# Mutating a nanobody against mouse Ttpal

The target was mouse alpha-tocopherol transfer protein-like (Ttpal): MSEESDSLRTSPSVASLSENELPLPPPDPPGYVCSLTEDLVTKAREELQEKPEWRLRDVQALRDMVRKEYPYLSTSLDDAFLLRFLRARKFDYDRALQLLVNYHGCRRSWPEVFSNLRPSALKDVLNSGFLTVLPHTDPRGCHVLCIRPDRWIPSNYPITENIRAVYLTLEKLIQSEETQVNGIVILADYKGVSLSKASHFGPFIAKKVIGILQDGFPIRIKAVHIVNEPRIFKGIFAIIKPFLKEKIANRFFLHGSDLNSLHTNLPRNILPKEYGGTAGELDTASWNAVLLASEEDFVKEFCQPMPACDNLLGQPLLPEGLISDAQCDDSMRAMKSQLYSCY

The starting binder was a nanobody (VHH): QVQLQESGGGLVQPGGSLRLSCAASGFTFSSYEMSWVRQAPGEGREWVSSISSSGSTIYYADSVKGRFTIARDNVKNTLYLLMDSLKSDDTAVYYCARGYDEEDYWGMDVWGQGTQVTVSS

Backbone model:
């Protein structure tokens, strides 16, 4: 029996199907227009269960669930925004909804990181070269987020600025549909990291950062490559490991100083000379320019005042932390109670 | 017992062709992404090519794009690398590797013993 795949270049707009449920006309924006190549449409179908012919129906289903279950949640309901969450949870509606709720809850609960999250507020971190995105994707189309803790001088700015720069970068990356489908890879260079510097990343910060990445942010992290880690890294990793899902913990690859091990996963032709590659010297300026060019978008989307209803909540919507997929039902009930208290 | 066994290497002149094979056993081959990786004498391992479990998505290193072709036969549980227009720089031990199959995380967990390819006049 042969399998023939249907390839769709774009999905047509889905008109309202029920007169009794016909929404008010949308005020302005055009409908979603898919920018995925034919190969990426195939990849999204196989890996994410994304079917172009049902894509807008699936987005509408998530939108309806948000309106029904969380009517006072301040969130975008745009097709392109909601699609990020469906892709990150392989079109499982319940898991995508929980991720959306956690995404907003995390941002409200950690203002030190998420308040005024815009490129111009982070110039010290960007200029330090603490992080960048490599100019070439890996062979699977994943962007490589390069993190260099050695570039951080704790007396210049607090660790929360590094965390802000990571989430700023992730917000920019997930705007790309290619990235939503392919995911990202992290390359973390631990050269020069001392116990003193590592102590700034204690258990409470680790729990928040890891929890958000796993259960509160709509991005797929395909691998984390650690290079040049000091002998104390087992201790550093032991602080992080309790907060990792087992499957994600198995994607941390510790290469030490053995760049040959790194190169089996990240080819030399996409790596800078600093990591044994042939793609030239490490360039941090190009990514900084990409972020700074997006300043107005970040201000519009992430720097607006919180609605009065959300201000009345004052605290995360999540009980005692981020909702895992396993805790979804109980946490959603508590979340709804908090939202409804705005009346 | 999960095993990967490469074959088909040998000595060939520049501009020549070879076909490498990798026989897989002890696991459900059709569920895994598969890769070719090579290691030249005195150098690090270099990724060459990968193919998705269904064969629908294929990736090549720039150094081999247009000259090498990866393929898989999920009925015979065999991975192939068809190498054309071989250069001296292609001289290496070629390894077959199994990718992770869970949650779309990329990496390699099972390796073959390798097969030597030598390109010289």
């Amino acid at each position: 029996m042969s399998e023939e795949s249907d390839s769709l270049r774009t999905s047509p707009s889905v008109a309202s199907l029920s007169e009794n449920e016909l929404p008010l006309p949308p005020p302005d924006p055009p409908g979603y227009v898919c920018s995925l190549t034919e190969d990426l449409v195939t990849k999204a179908r196989e890996e994410l269960q994304e079917k172009p012919e049902w894509r807008l129906r699936d987005v509408q289903a998530l939108r309806d669930m948000v309106r029904k279950e969380y009517p006072y949640l301040s969130t975008s309901l745009d097709d392109a925004f909601l699609l990020r969450f469906l892709r990150a949870r392989k079109f499982d509606y319940d898991r995508a909804l929980q991720l959306l709720v956690n995404y907003h809850g995390c941002r409200r609960s950690w203002p030190e990181v998420f308040s005024n999250l815009r490129p111009s507020a982070l110039k010290d971190v960007l200029n330090s070269g603490f992080l960048t995105v490599l100019p070439h994707t890996d062979p699977r189309g994943c962007h490589v987020l390069c993190i260099r803790p050695d570039r951080w001088i704790p007396s210049n700015y607090p660790i929360t600025e590094n965390i802000r720069a990571v989430y700023l970068t992730l917000e920019k990356l997930i705007q790309s549909e290619e990235t939503q489908v392919n995911g990202i890879v992290i390359l973390a260079d631990y050269k020069g990291v001392s116990l003193s510097k590592a102590s700034h990343f204690g258990p409470f910060i680790a729990k928040k950062v890891i929890g958000i990445l796993q259960d509160g942010f709509p991005i797929r992290i395909k691998a984390v490559h650690i290079v040049n880690e000091p002998r104390i890294f087992k201790g550093i990793f032991a602080i992080i490991k309790p907060f990792l899902k087992e499957k994600i913990a198995n994607r941390f690859f510790l290469h030490g100083s053995d760049l040959n091990s790194l190169h089996t996963n990240l080819p030399r032709n996409i790596l800078p000379k600093e990591y044994g590659g042939t793609a030239g010297e490490l360039d941090t300026a190009s990514w900084n320019a990409v972020l700074l060019a997006s300043e107005e978008d970040f201000v519009k989307e992430f720097c607006q005042p919180m609605p009065a209803c959300d201000n009345l909540l004052g605290q995360p919507l999540l009980p005692e932390g981020l909702i895992s997929d396993a805790q979804c039902d109980d946490s959603m009930r508590a979340m709804k109670s908090q939202l409804y208290s705005c009346y | 017992q999960v095993q990967l066994q490469e074959s088909g290497g040998g000595l060939v002149q520049p501009g020549g062709s070879l076909r490498l094979s990798c026989a897989a056993s002890g696991f459900t081959f059709s569920s895994y992404e598969m890769s070719w990786v090579r290691q030249a004498p005195g150098e690090g391992r270099e990724w060459v090519s990968s193919i998705s479990s269904s064969g629908s998505t294929i990736y090549y290193a720039d150094s081999v794009k247009g000259r090498f072709t990866i393929a898989r036969d999920n009925v015979k549980n065999t991975l192939y690398l068809l190498m054309d227009s071989l250069k001296s720089d292609d001289t290496a031990v070629y390894y077959c590797a199994r990718g992770y199959d869970e949650e779309d995380y990329w990496g390699m967990d099972v390796w073959g013993q390798g097969t030597q390819v030598t390109v010289s006049s």

The site combined basic target residues (K90, R140, K222, R251), acidic ones (E46, E47, D138), nonpolar ones (P139, V185, A223, F253) and the polar pair T264 and N265. Every structure and binding outcome described here was computed, and none was measured.

Numbering runs sequentially along each chain, without an antibody scheme, and residues belong to the binder unless assigned to the target. Each candidate was made from, and compared with, the best design up to that point, called the parent sequence.

## The middle of CDR3

The binder bearing D104S and W106F, both in the third binding loop (CDR3), was predicted to stick to the target far better than the starting sequence. The start had no reliable binding geometry. Now S104 hydrogen-bonded to target E47 and, through its backbone, to target E47 and K222, while F106 lay against target D138, P139, R140 and N265. Removing a negative charge near target E47 may have helped, as may the smaller ring, but the effects could not be separated. This candidate became the parent sequence.

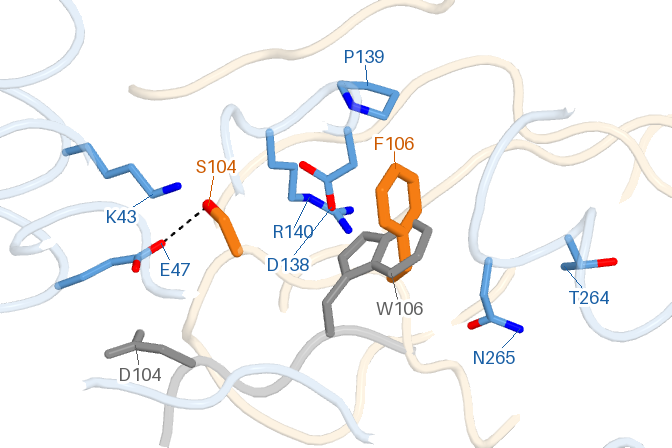
W106F and D104S are shown with target residues including E47, D138, R140 and N265, with old side chains gray, new ones orange and the target's residues blue. Only one of the repeated predictions is pictured each time, with dashes for its possible hydrogen bonds; the text counts only contacts that most of the models share.

Computationally, the binder carrying E102S and F106Y bound more favorably than the parent sequence. Position 102 made no lasting target contact as either residue. Y106 gave up target P139 but added packing against target V185, A223 and K222 and a hydrogen bond to target D138. Tyrosine plausibly suited this spot because its ring can cover nonpolar surface while its hydroxyl meets a carboxylate, although its contribution was not isolated. Both mutations were kept, despite the loss of salt bridges from E103 to target R220 and K222.

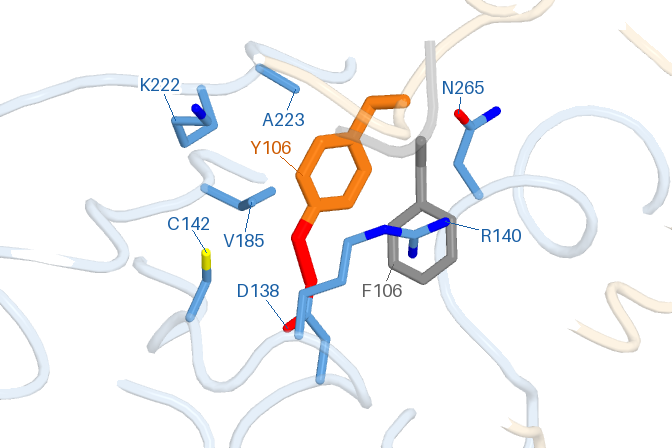
F106Y is shown with target residues including D138, V185, K222 and A223.

## CDR3 and the framework

With A61V, S102D and M108Y, the predicted affinity was lower than that of the parent sequence. The binder shifted on the target. Framework V61 and the backbone of D102 made new contacts with target N269 and R251, respectively, and position 108 left target T264 for target P139 and N265. Meanwhile CDR2 lost hydrogen bonds from S50 to target R140 and from S54 and S56 to target E46. These losses may have outweighed the gains, and the mutations were dropped.

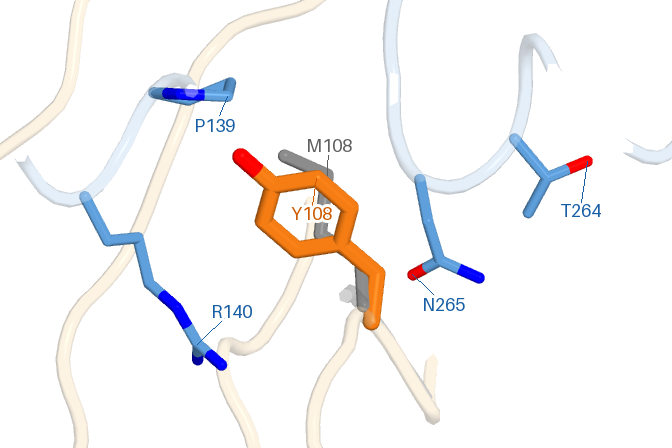
M108Y is shown with target P139, R140, T264 and N265, with the old binder laid onto the new pose.

## CDR3 along target K222, T264 and R140

For S104G, the modelled effect on binding was unfavorable. Serine had hydrogen-bonded to the backbone of target K222, whereas glycine only grazed target R140. Glycine lacks the hydroxyl and makes a loop more flexible, either of which could explain the decline. A recovered salt bridge from E103 to target R220 apparently did not compensate, and S104 stayed.

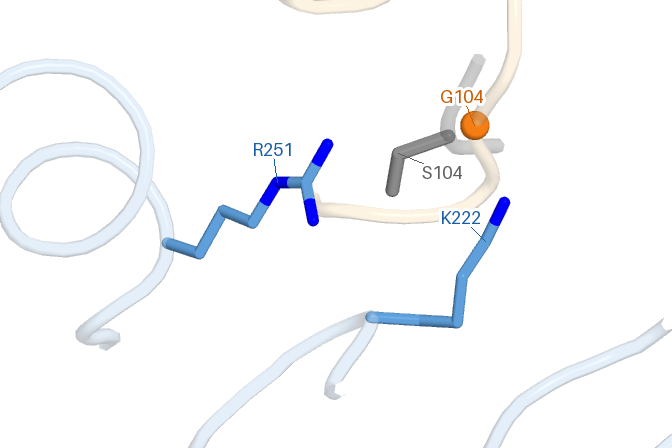
S104G is shown with target K222 and R251.

Given E103Q and G107V, binding was expected to be greatly diminished. E103 had formed salt bridges with target K90, K247 and R251, and the backbone of G107 had hydrogen-bonded to target N265. The mutant could not be placed with confidence. Glutamine removed a charge that suited this basic cluster, and valine may have crowded or distorted the loop. Either could have been responsible, and neither was kept.

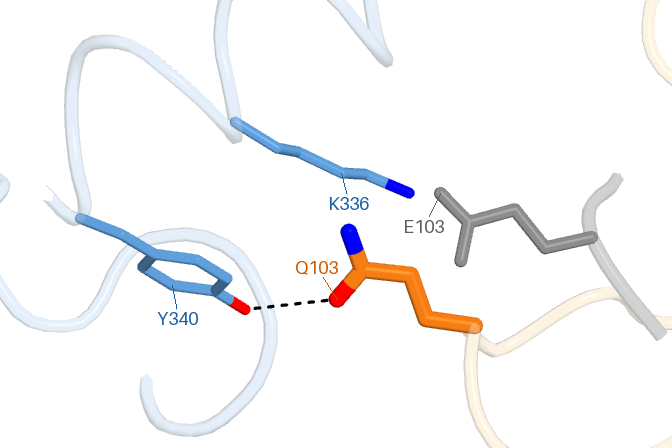
E103Q is shown with target K336 and Y340, with the old binder laid onto the new pose.

The binder bearing S102E, M108F and V110Y was predicted to hold the target slightly less well than the parent sequence. E102 only brushed target E47, F108 rested on target T264 as methionine had, and position 110 still had no stable partner. Y105 gained packing against target K222, so the contacts did not explain the small decline. The parent sequence was retained.

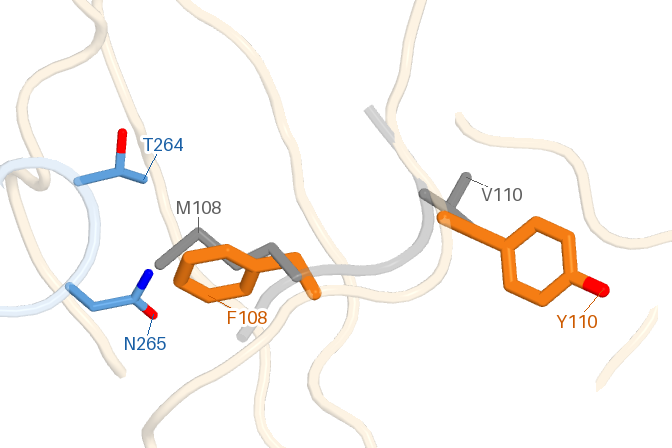
M108F and V110Y are shown with target T264 and N265.

In the computation, the candidate carrying S104T and M108Y bound slightly more favorably than the parent sequence. T104 preserved the hydrogen bond to the backbone of target K222 and also packed against that residue, consistent with threonine's extra methyl group. Y108 kept methionine's contact with target T264, and Y100 gained a hydrogen bond to target N250. The modest gain belonged to the pair, and both mutations were carried forward.

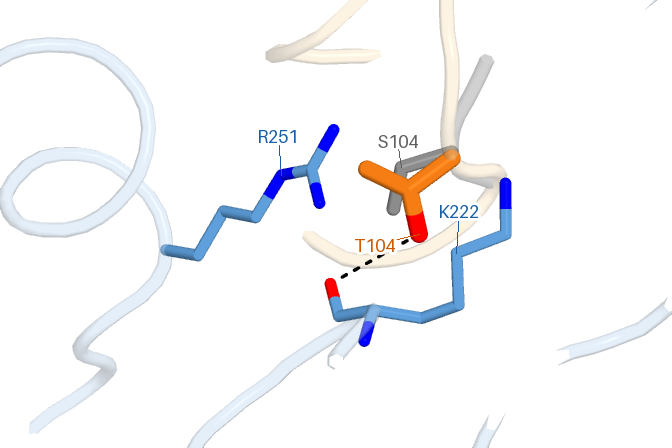
S104T is shown with target K222 and R251.

The Y105D variant's predicted affinity was far lower than that of the parent sequence. Y105 had lain against target R140 and hydrogen-bonded to it through the backbone, but with aspartate no dependable complex emerged. An acid beside arginine can look attractive, yet the broad aromatic face probably supplied packing that a short carboxylate could not. Y105 was retained.

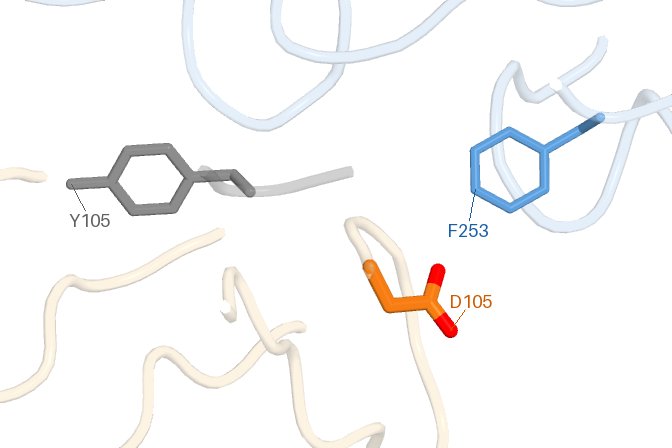
Y105D is shown with target F253, with the old binder laid onto the new pose.

For S102E, T104G and Y108M together, the computed effect on binding was strongly unfavorable. In the parent sequence, T104 had engaged target K222 and Y108 target T264, while S102 had no regular partner. The mutant had no convincing placement. Glycine at 104 had already been harmful alone and was a reasonable suspect, although the other mutations may have deepened the loss. All three were discarded.

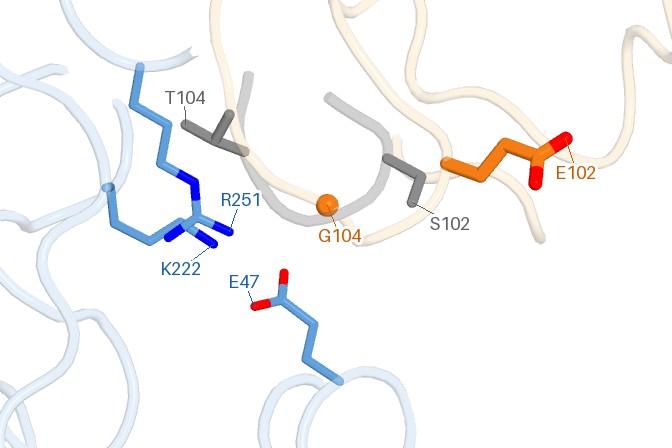
T104G and S102E are shown with target E47, K222 and R251.

## CDR1, CDR2 and the flanks of CDR3

Given S53W in CDR2 and S102D in CDR3, the model expected much weaker binding. Neither serine had made a persistent target contact, and the mutant could not be positioned reliably, so the contacts offered no explanation. A change in loop shape or charge was one possibility. The pair was rejected.

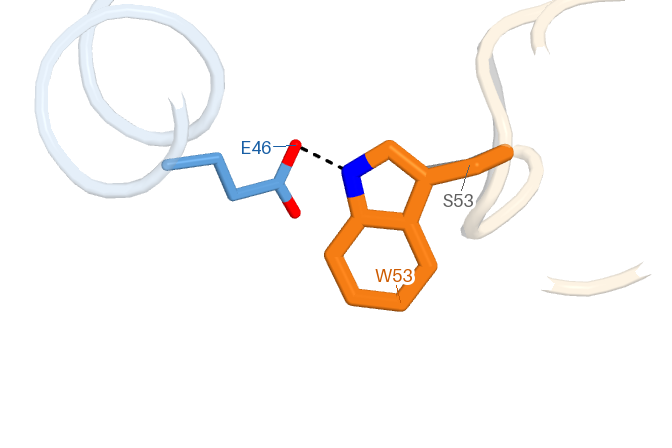
S53W is shown with target E46, with the old binder laid onto the new pose.

The binder bearing S102T and Y108M was predicted to stick far worse than the parent sequence. T102 scarcely reached target R251, and M108 only skimmed target T264 and N265, losing the packing that tyrosine had made with the former. Hydrogen bonds from S54 to target E46 and from the Y105 backbone to target R140 also disappeared. Since methionine had served in earlier parent sequences, the damage may have reflected branching at 102 or the combination with T104. Neither mutation was kept.

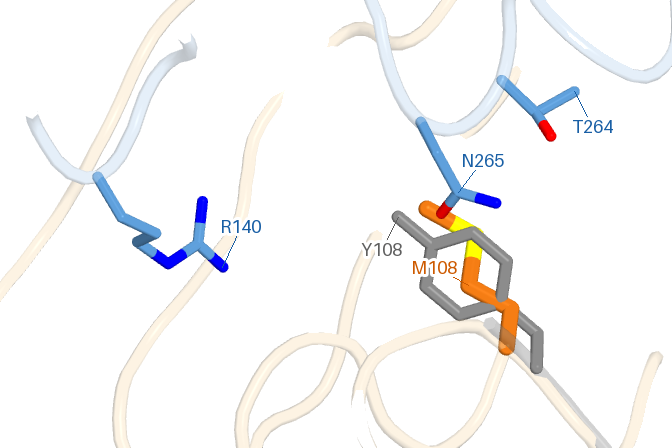
Y108M is shown with target R140, T264 and N265.

Computationally, the binder carrying E33A in CDR1 and S53W bound more favorably than the parent sequence. Position 33 had no stable target contact before or after, but W53 packed against target E46, which serine had not done. S50 lost its hydrogen bond to target R140, and Y100 its contacts with target N250. The larger side chain, the removed charge or both may have helped. The result also showed that tryptophan could be accommodated at 53, despite its earlier showing with S102D. This candidate became the parent sequence.

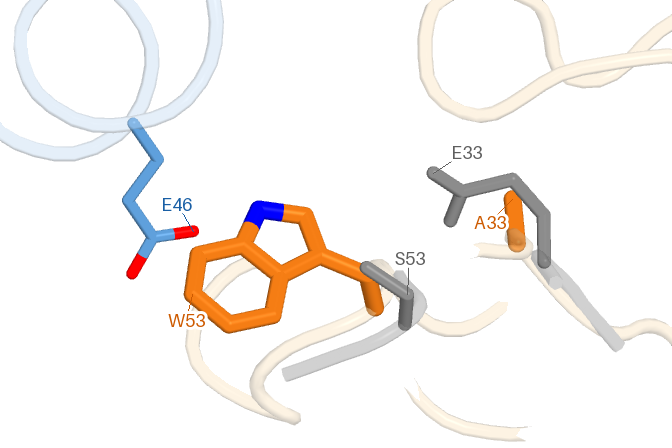
S53W and E33A are shown with target E46.

With S56G and Y108F, the modelled affinity was about the same as that of the parent sequence. G56 lost serine's hydrogen bond to target E46, while F108 still lay against target T264, suggesting that this contact needed no hydroxyl. Packing was lost at W53 and W111 and gained at E103 and T104, perhaps in rough balance. The parent sequence stayed.

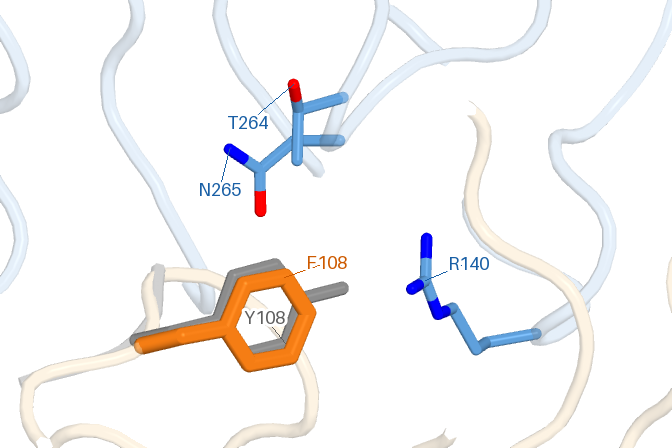
Y108F is shown with target R140, T264 and N265.

For V110Y alone, the predicted effect on binding was roughly neutral. Neither side chain at this CDR3 position engaged the target steadily, so the added ring apparently had little to offer. Contacts elsewhere were both gained and lost, and the mutation was not adopted.

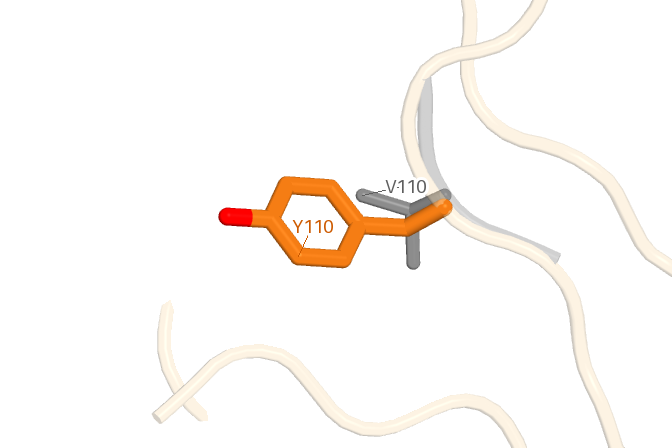
V110Y is shown with no target residue close enough to be drawn.

## The interface as a whole

The best design overall was the candidate that introduced E33A and S53W: QVQLQESGGGLVQPGGSLRLSCAASGFTFSSYAMSWVRQAPGEGREWVSSISWSGSTIYYADSVKGRFTIARDNVKNTLYLLMDSLKSDDTAVYYCARGYDSETYYGYDVWGQGTQVTVSS

It differed from the start by E33A, S53W, E102S, D104T, W106Y and M108Y. It was predicted to bind far better, with moderate confidence in the modelled interface.

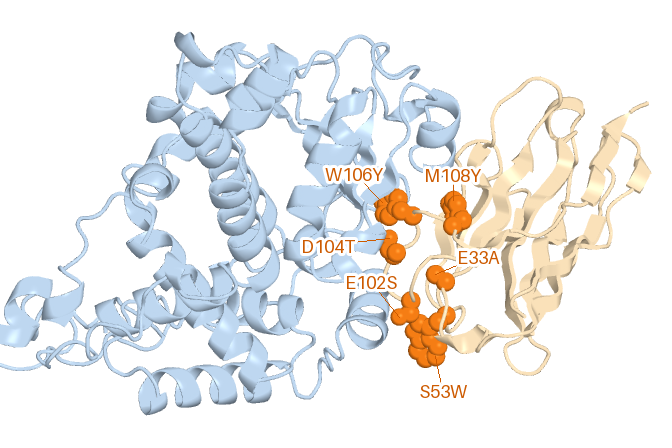
The whole final complex is shown with the target pale blue, the binder pale orange and side chains that differ from the start as orange spheres.

The predictions favored a CDR3 with acidic residues followed by aromatic ones. D101 and E103 paired with target R251 and K90, respectively. Y105 covered target R140, while Y106 hydrogen-bonded to target D138 and packed against target V185, K222 and A223. The G107 backbone met target N265, and rings at 100 and 108 lay against target F253 and T264. A small hydroxyl-bearing residue was favored at 104, although its contact with target K222 was not a steady feature of the final model.

Around this core, W53, S54 and S56 of CDR2 gathered at target E46, and Y59 met target K43 and R140. The framework contributed W47 against target P139 and R140, R45 and W111 against target T264, and D62 at target N269.

The predictions most clearly disfavored glycine at 104 and aspartate at 105. They also argued against combining E103Q with G107V, and against replacing S102 with an acid or threonine, although those replacements were only ever tested alongside other mutations.